Biochemist: The target is a DUF4123 domain-containing protein: MNMDTSNPLPDKLAQPFDTRAGYQAAFSAIISQAGHTLLMCEKDFAEIDLGCKRNFDLLWAFFSQPSPGRLQLLMQDSDYLGRHCPRFMQLYDRFTHLIELRVIPEHLRQWQKGWVVSDHKSYLIRHHYDWYRGELANDPQIVALLRQQFATLWEQSTSSNALQRLDL

The starting binder is a nanobody: EVQLVESGGGVVQPGGSLRLSCAASGFTFDFAHLAWYRQAAGIERELIASIITEDLTYYVDSVKGRFTISRDNSENTMYLQMNSLRAEDTGLYYCARVKNFFSDTAYWGQGTLVTVSS

Computed backbone of the complex, before any changes:
Amino acid sequence: MNMDTSNPLPDKLAQPFDTRAGYQAAFSAIISQAGHTLLMCEKDFAEIDLGCKRNFDLLWAFFSQPSPGRLQLLMQDSDYLGRHCPRFMQLYDRFTHLIELRVIPEHLRQWQKGWVVSDHKSYLIRHHYDWYRGELANDPQIVALLRQQFATLWEQSTSSNALQRLDL
Amino acid sequence: EVQLVESGGGVVQPGGSLRLSCAASGFTFDFAHLAWYRQAAGIERELIASIITEDLTYYVDSVKGRFTISRDNSENTMYLQMNSLRAEDTGLYYCARVKNFFSDTAYWGQGTLVTVSS
């Protein structure tokens, strides 16, 4: 039966989490729904499990679309990705022109939050690097705020071939 | 075509248990946002639980601690384990797939009836 259904009403605004496993699951979920852009800001991406096959497969699909997705990464420390994420480095080598990485300058590293924005639609935020509390949600005001914060940090962050290869 | 088929409803005494199943097809099941809704007589459908992954679940207060939502991606099936059932849990239980992440629209199953009576 092909019918447009009535609204389910209620709690469409957020999916909270407070465990490491929940944070990692939310990260995989936001990638799975991304159509065109992913913006990621983290300390070093160590807690996201970028080395797992699930995230590799999801990102491979994201980059392999007829209109390929694009990924921008901001981080405070690039060492973890280069040394401990061989599957991510395979993605980077394969999709170099779709992936851009920048390192946030030391004087801008006082914040303690991680976040991801997918397109103009949804966000994932971890409120503090010491905890795994946060939410996956689609509040358009928060999406807009996080996109603006990302752009500001991006313009002040270092981009170079040496840093982009993560083998400095 | 999206298809959602509920099963496992029935008649049970207060304090009893039931397990509902939702067999899904016609869409990519992994990371799909799935939910159970309930409709009692004279009331609009209400969300009771939702799941994105086993680590991303939500429950309304009236069922928290009594109901457990789960999914098996290898079987394309979502479950609702209902324990400590009460008369107010009586209703038609629907499986839903939310059309977009956190959307206000969904694909619906036909429902399975749960009756809690002594």

Where do they meet?

Structural biologist: Numbering runs sequentially along each chain, without an antibody scheme. The binder's CDR1 and CDR2 lie against a target helix that includes A21 to Q33, and CDR2 also meets the target strand around Q15. CDR3 reaches target residues L136 to N138, while the framework touches the target's N-terminal loop. All structures and outcomes here are computed predictions, untested by experiment.

Biochemist: Y58V in the binder would impair recognition of the target. True?

Structural biologist: Not true; predicted recognition stays steady. The CDR2 tyrosine only grazes target Q15, and valine grazes Q15 and P16 in a shifted pose, so neither seems to contribute much. Binder F101 gains target A137, but the starting design stays.

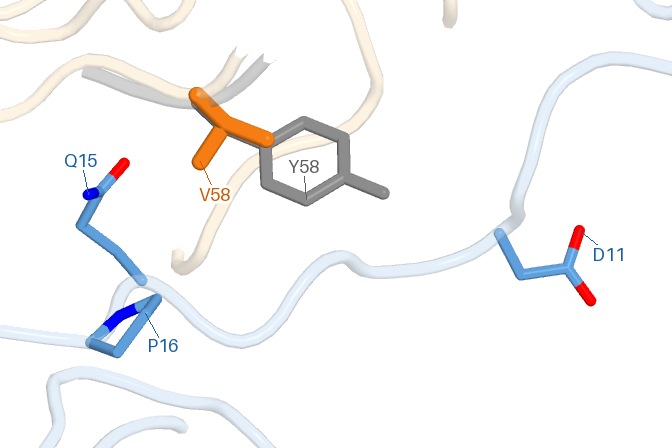
Y58V near target Q15 and P16, with the old side chain gray, the new one orange and target residues blue. Dashes in these pictures mark polar contacts in a single prediction; only those that persist from model to model count as bonds in the text.

Biochemist: Assess whether Y58L/F101Y damages binding.

Structural biologist: It doesn't; predicted binding improves, and both substitutions are carried forward. The pose shifts, and binder L58 rests against target P16, a suitable nonpolar partner. In CDR3, position 101 exchanges target A29, Q33 and L136 for K121. Either substitution could account for the gain.

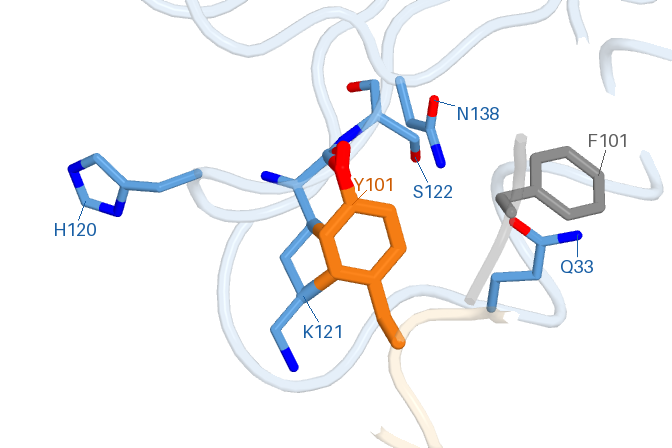
F101Y near target Q33, K121 and N138, with the old binder laid onto the new pose.

Biochemist: How does H33W/L56W alter recognition?

Structural biologist: Predicted recognition worsens greatly against the best design so far. Binder H33 touches target L13, and L56 nestles among target Q15, F17, G22, A25 and A26. With two tryptophans, no reliable pose emerges. Crowding is plausible at either position.

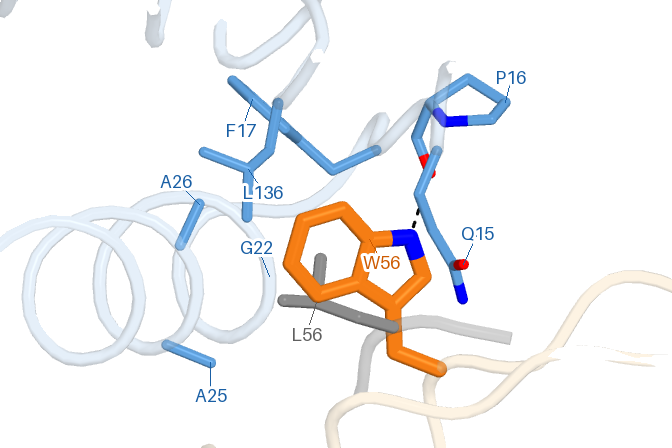
L56W among target Q15, F17, G22, A25 and A26.

Biochemist: Is the D55E/V98Y variant predicted to strengthen or weaken binding?

Structural biologist: Predicted to strengthen it, so both substitutions are kept. The longer glutamate reaches target A25 as well as A21, while position 98 trades target P10 for L9 and retains L13. Extra reach may help at either site, but the pose also moves. Binder Y37 switches from target P10 to L9, Y101 regains target A29, and F102 gains target L13. Binder H33 and L56 lose target L13 and F17, respectively.

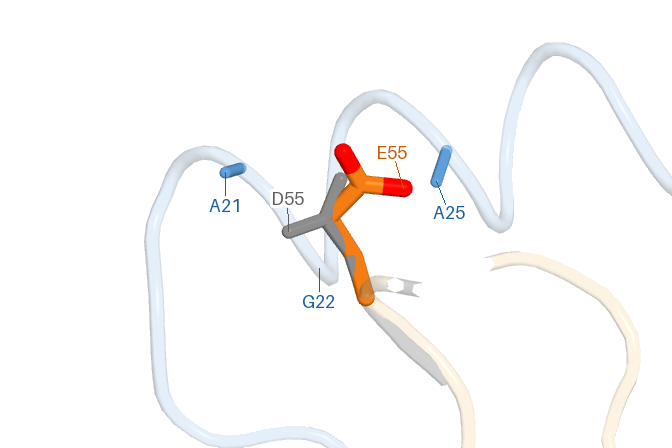
D55E beside target A21, G22 and A25.

Biochemist: T105Y would impair recognition. True?

Structural biologist: Not true; modelled recognition holds steady, and the substitution is left out. This CDR3 position moves from target D4 to M3 and T5. Meanwhile binder F31 loses target L58, and binder L58 loses target P16, so gains and losses may cancel.

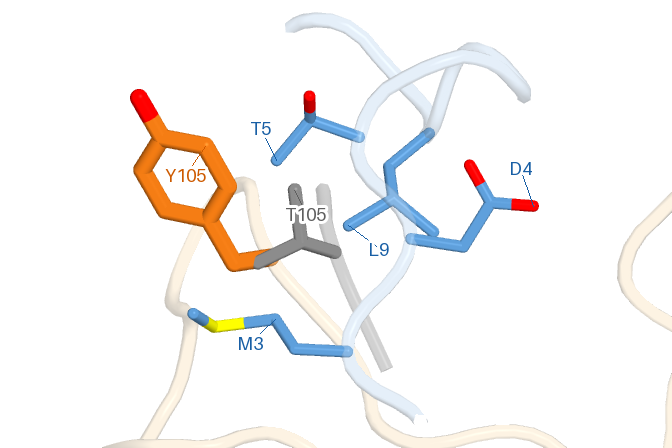
T105Y beside target M3, D4 and T5.

Biochemist: Does L58K/Y101P damage binding?

Structural biologist: It does; predicted binding suffers. Lysine replaces packing against target P16 with a hydrogen bond to the target's A14 backbone. Proline keeps target Q33 but loses A29 and L136. Binder F102 also loses target A14 and Q15, and R45 loses target N7. One hydrogen bond apparently cannot repay that much packing.

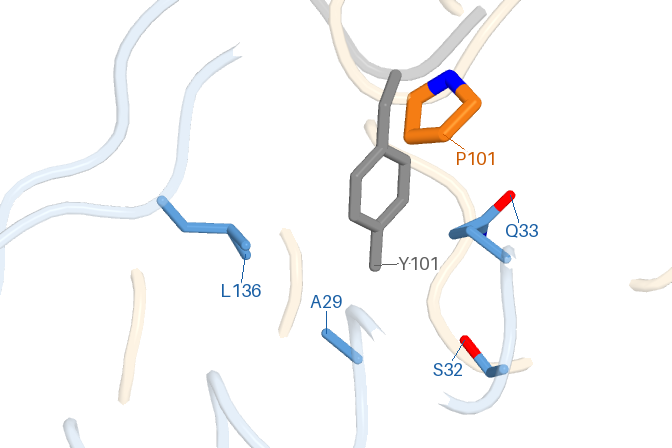
Y101P near target A29, Q33 and L136.

Biochemist: How does E55R/K99I change recognition?

Structural biologist: It worsens sharply in the prediction. Arginine reverses the charge at 55 and keeps target A21 but loses A25. Isoleucine gives up the lysine's salt bridge to target D4 and merely brushes M3 and Q33. Binder Y101 gains hydrogen bonds to target A29 and N138, apparently too little to compensate.

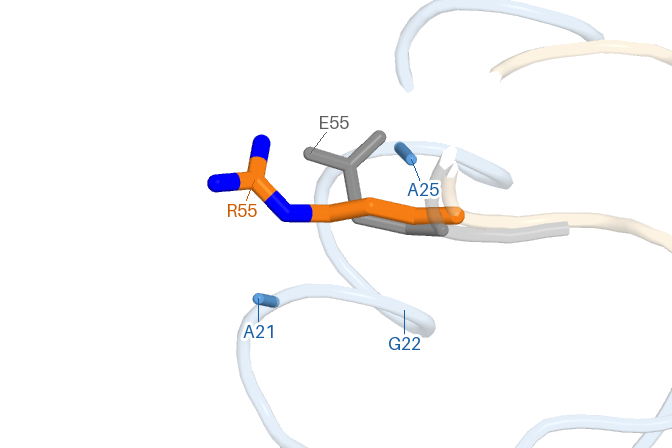
E55R beside target A21, G22 and A25.

Biochemist: Is L56D predicted to strengthen or weaken binding?

Structural biologist: Predicted to weaken it greatly. Leucine fits between target Q15 and the helix face formed by G22, A25 and A26, whereas the aspartate variant cannot be placed with confidence. Those small helix residues leave a nonpolar surface, where burying a charge is probably costly.

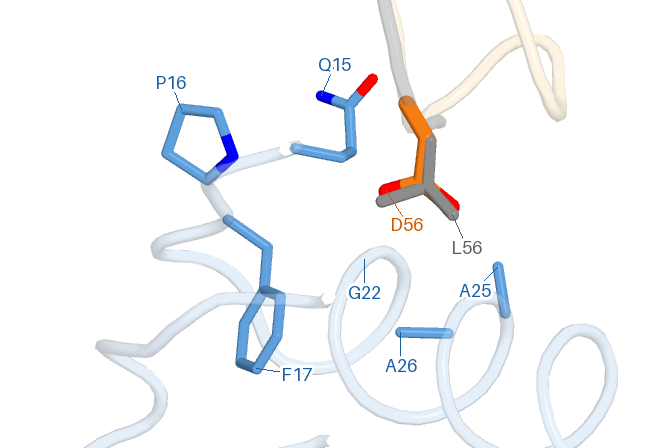
L56D laid onto the earlier design's pose, near target Q15, G22, A25 and A26.

Biochemist: Y101D/F102H would impair recognition. True?

Structural biologist: True, predicted recognition is severely impaired. Binder Y101 covers target A29, Q33 and L136. F102 contacts target L13 to Q15 and L136 to N138, with a backbone hydrogen bond to N138. Their replacements, in a shifted pose, reach only target K121, the aspartate just faintly. Losing broad aromatic packing is the likely cause.

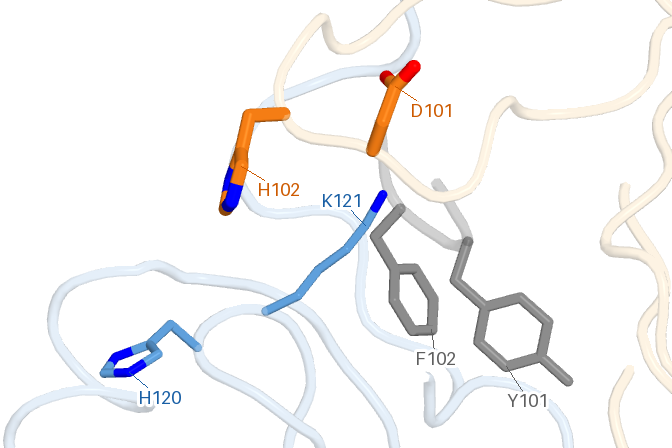
Y101D/F102H near target H120 and K121, with the old binder laid onto the new pose.

Biochemist: Assess whether F31H/I52V damages binding.

Structural biologist: It does; predicted binding suffers badly. In CDR1, F31 lies against target S28, A29, S32 and L58, while I52 in CDR2 meets target Q15. The variant has no dependable pose. Both substitutions remove nonpolar surface, but their effects cannot be separated.

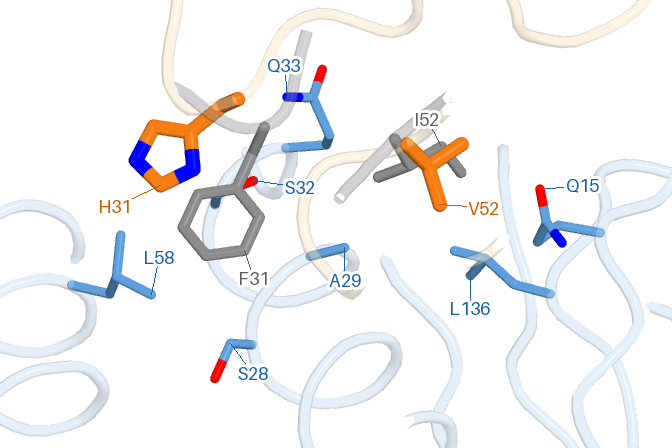
F31H/I52V laid onto the earlier design's pose, near target Q15, S28, A29 and S32.

Biochemist: How does I52R alone alter recognition?

Structural biologist: Predicted recognition becomes far worse. Isoleucine sits against target Q15, and with arginine the binder finds no convincing placement. A long, charged side chain probably fits poorly in a space suited to a compact hydrophobic one.

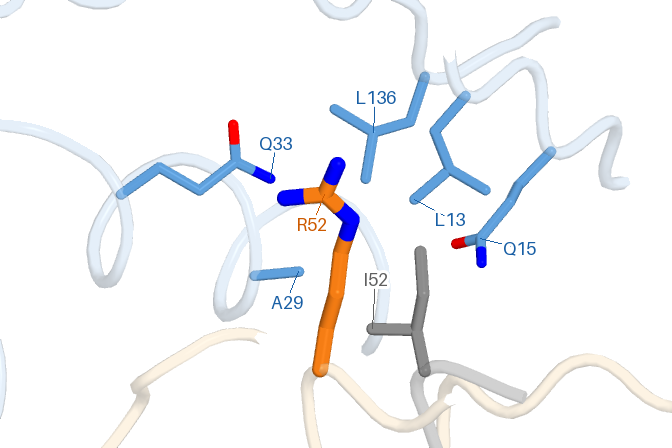
I52R near target L13, Q15 and L136.

Biochemist: Is K99P expected to strengthen or weaken binding?

Structural biologist: Neither; predicted binding stays about the same, and K99 remains. Proline loses the salt bridge to target D4 and only skims L9, so that bridge looks dispensable. This makes E55R the likelier problem in E55R/K99I, though isoleucine need not behave like proline.

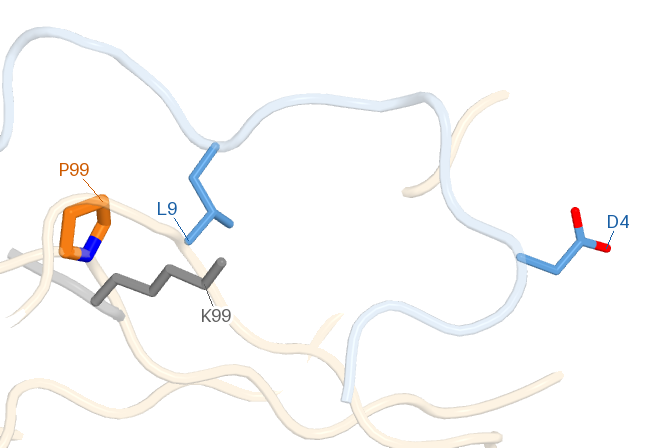
K99P near target D4 and L9.

Biochemist: Y107F would impair recognition. True?

Structural biologist: Not true; computed recognition stays steady, and Y107 is retained. This CDR3 tyrosine scarcely reaches target N2, and phenylalanine makes no consistent contact. The hydroxyl seems to matter little at this edge.

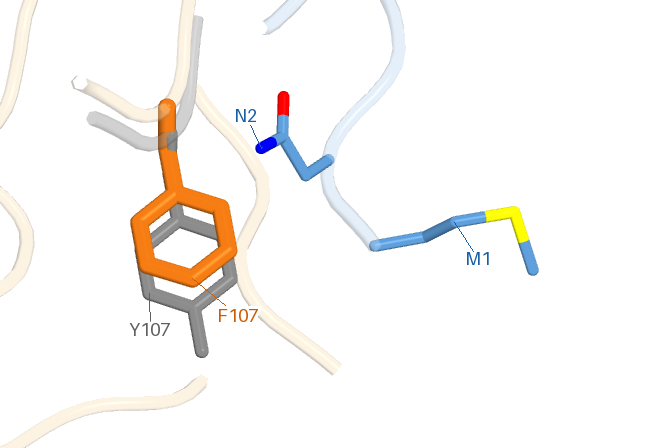
Y107F near target M1 and N2.

Biochemist: Does F31K/E55Q damage binding?

Structural biologist: It does; predicted binding falls steeply. Binder F31 and E55 both lean on the target helix, around A29 and A21 respectively, and no trustworthy pose remains once they change. Both variants that make position 31 more polar fare badly, suggesting a need for hydrophobic packing, although each carries a second substitution.

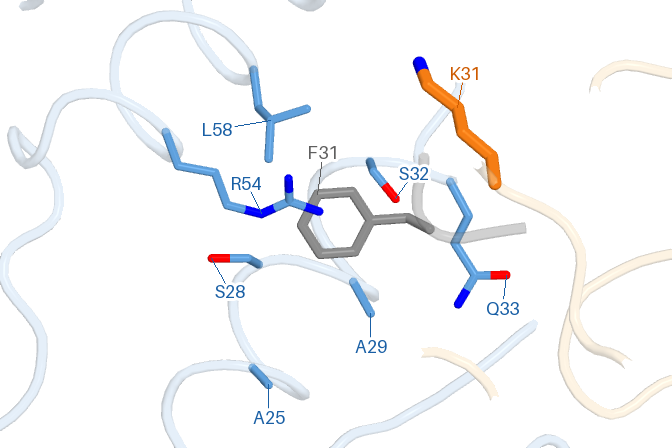
F31K near target S28, A29, S32 and L58.

Biochemist: How does N100E alter recognition?

Structural biologist: Predicted recognition improves, making this the best design so far. The CDR3 asparagine hardly touches target N138, whereas glutamate forms a salt bridge with target K121. Binder Y101 also gains a backbone hydrogen bond to target N138, so the charge pair may help seat the loop.

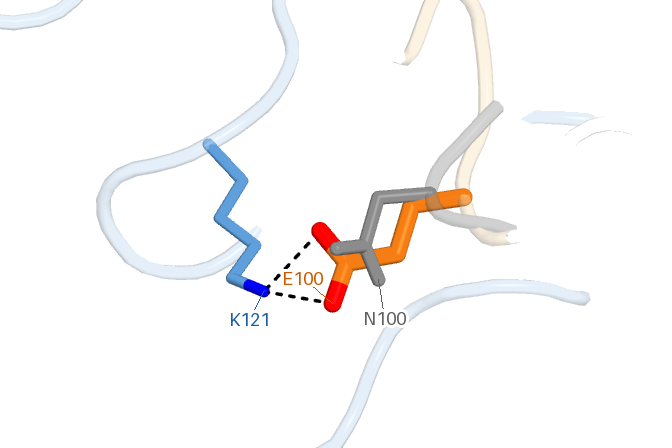
N100E beside target K121.

Biochemist: Is F102S predicted to strengthen or weaken binding?

Structural biologist: Predicted to weaken it greatly. Phenylalanine spans the target segments L13 to Q15 and L136 to N138. Serine keeps only A137 and loses the backbone hydrogen bond, suggesting that the ring anchors CDR3. Elsewhere, binder T53 replaces E55 against target A25, and Y101 hydrogen-bonds to the target's A29 backbone, without rescuing the variant.

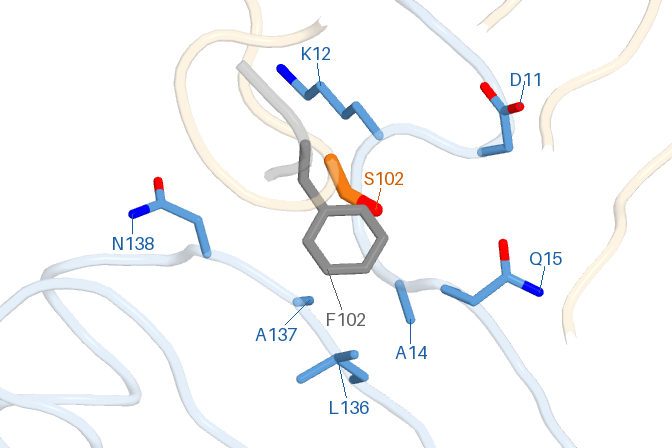
F102S among target A14, Q15, L136, A137 and N138.

Biochemist: L56Q/K99Y would impair recognition. True?

Structural biologist: True, modelled recognition is greatly impaired. The variant replaces the leucine facing target G22, A25 and A26 and the lysine paired with target D4, and its pose is too uncertain to assign contacts. Since position 99 tolerates proline while 56 rejects aspartate, polar glutamine is the stronger suspect, though the bulky tyrosine could contribute.

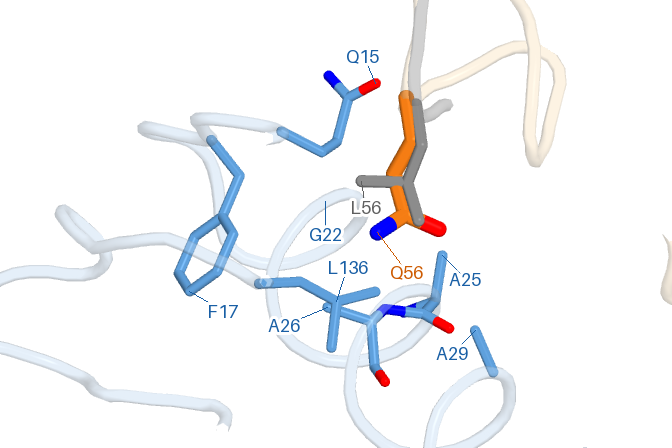
L56Q laid onto the earlier design's pose, near target Q15, G22, A25 and A26.

Biochemist: Which design is best overall?

Structural biologist: The one carrying D55E/Y58L/V98Y/N100E/F101Y, with a confidently modelled interface and far better predicted binding than the start: EVQLVESGGGVVQPGGSLRLSCAASGFTFDFAHLAWYRQAAGIERELIASIITEELTLYVDSVKGRFTISRDNSENTMYLQMNSLRAEDTGLYYCARYKEYFSDTAYWGQGTLVTVSS

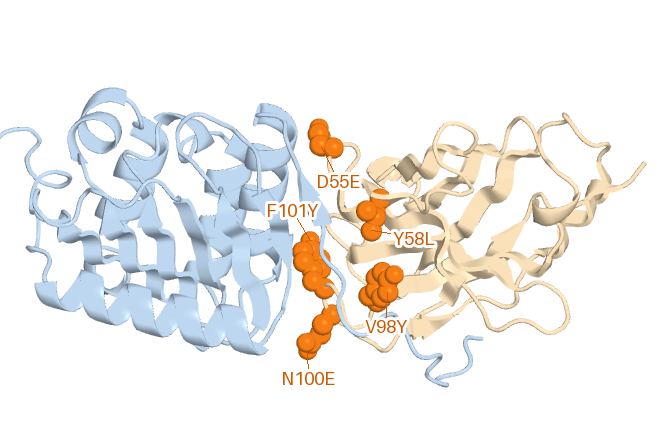
The final complex, with the target pale blue, the binder pale orange and side chains that differ from the start as orange spheres.

Biochemist: What does this target want from a binder?

Structural biologist: The predictions favor hydrophobic anchors: binder L56 against the small residues of the target helix, I52 against target Q15, and aromatic F102 between the target segments around Q15 and L136. Single substitutions support all three. Paired substitutions suggest, less firmly, keeping aromatic rings at binder positions 31 and 101, both near target A29.

Around that core, they favor glutamate at binder position 100, opposite target K121. Binder E55, L58 and Y98 pack against the target's helix, P16 and L9, respectively, though their individual benefits are unresolved. Backbone hydrogen bonds tie binder T57 to target Q15 and binder Y101 to target N138, while binder positions 99, 105 and 107 tolerate some change.

The predictions argue against charge at binder positions 52 and 56, a small polar residue at 102, and probably extra bulk at 56 or a positive charge at 55.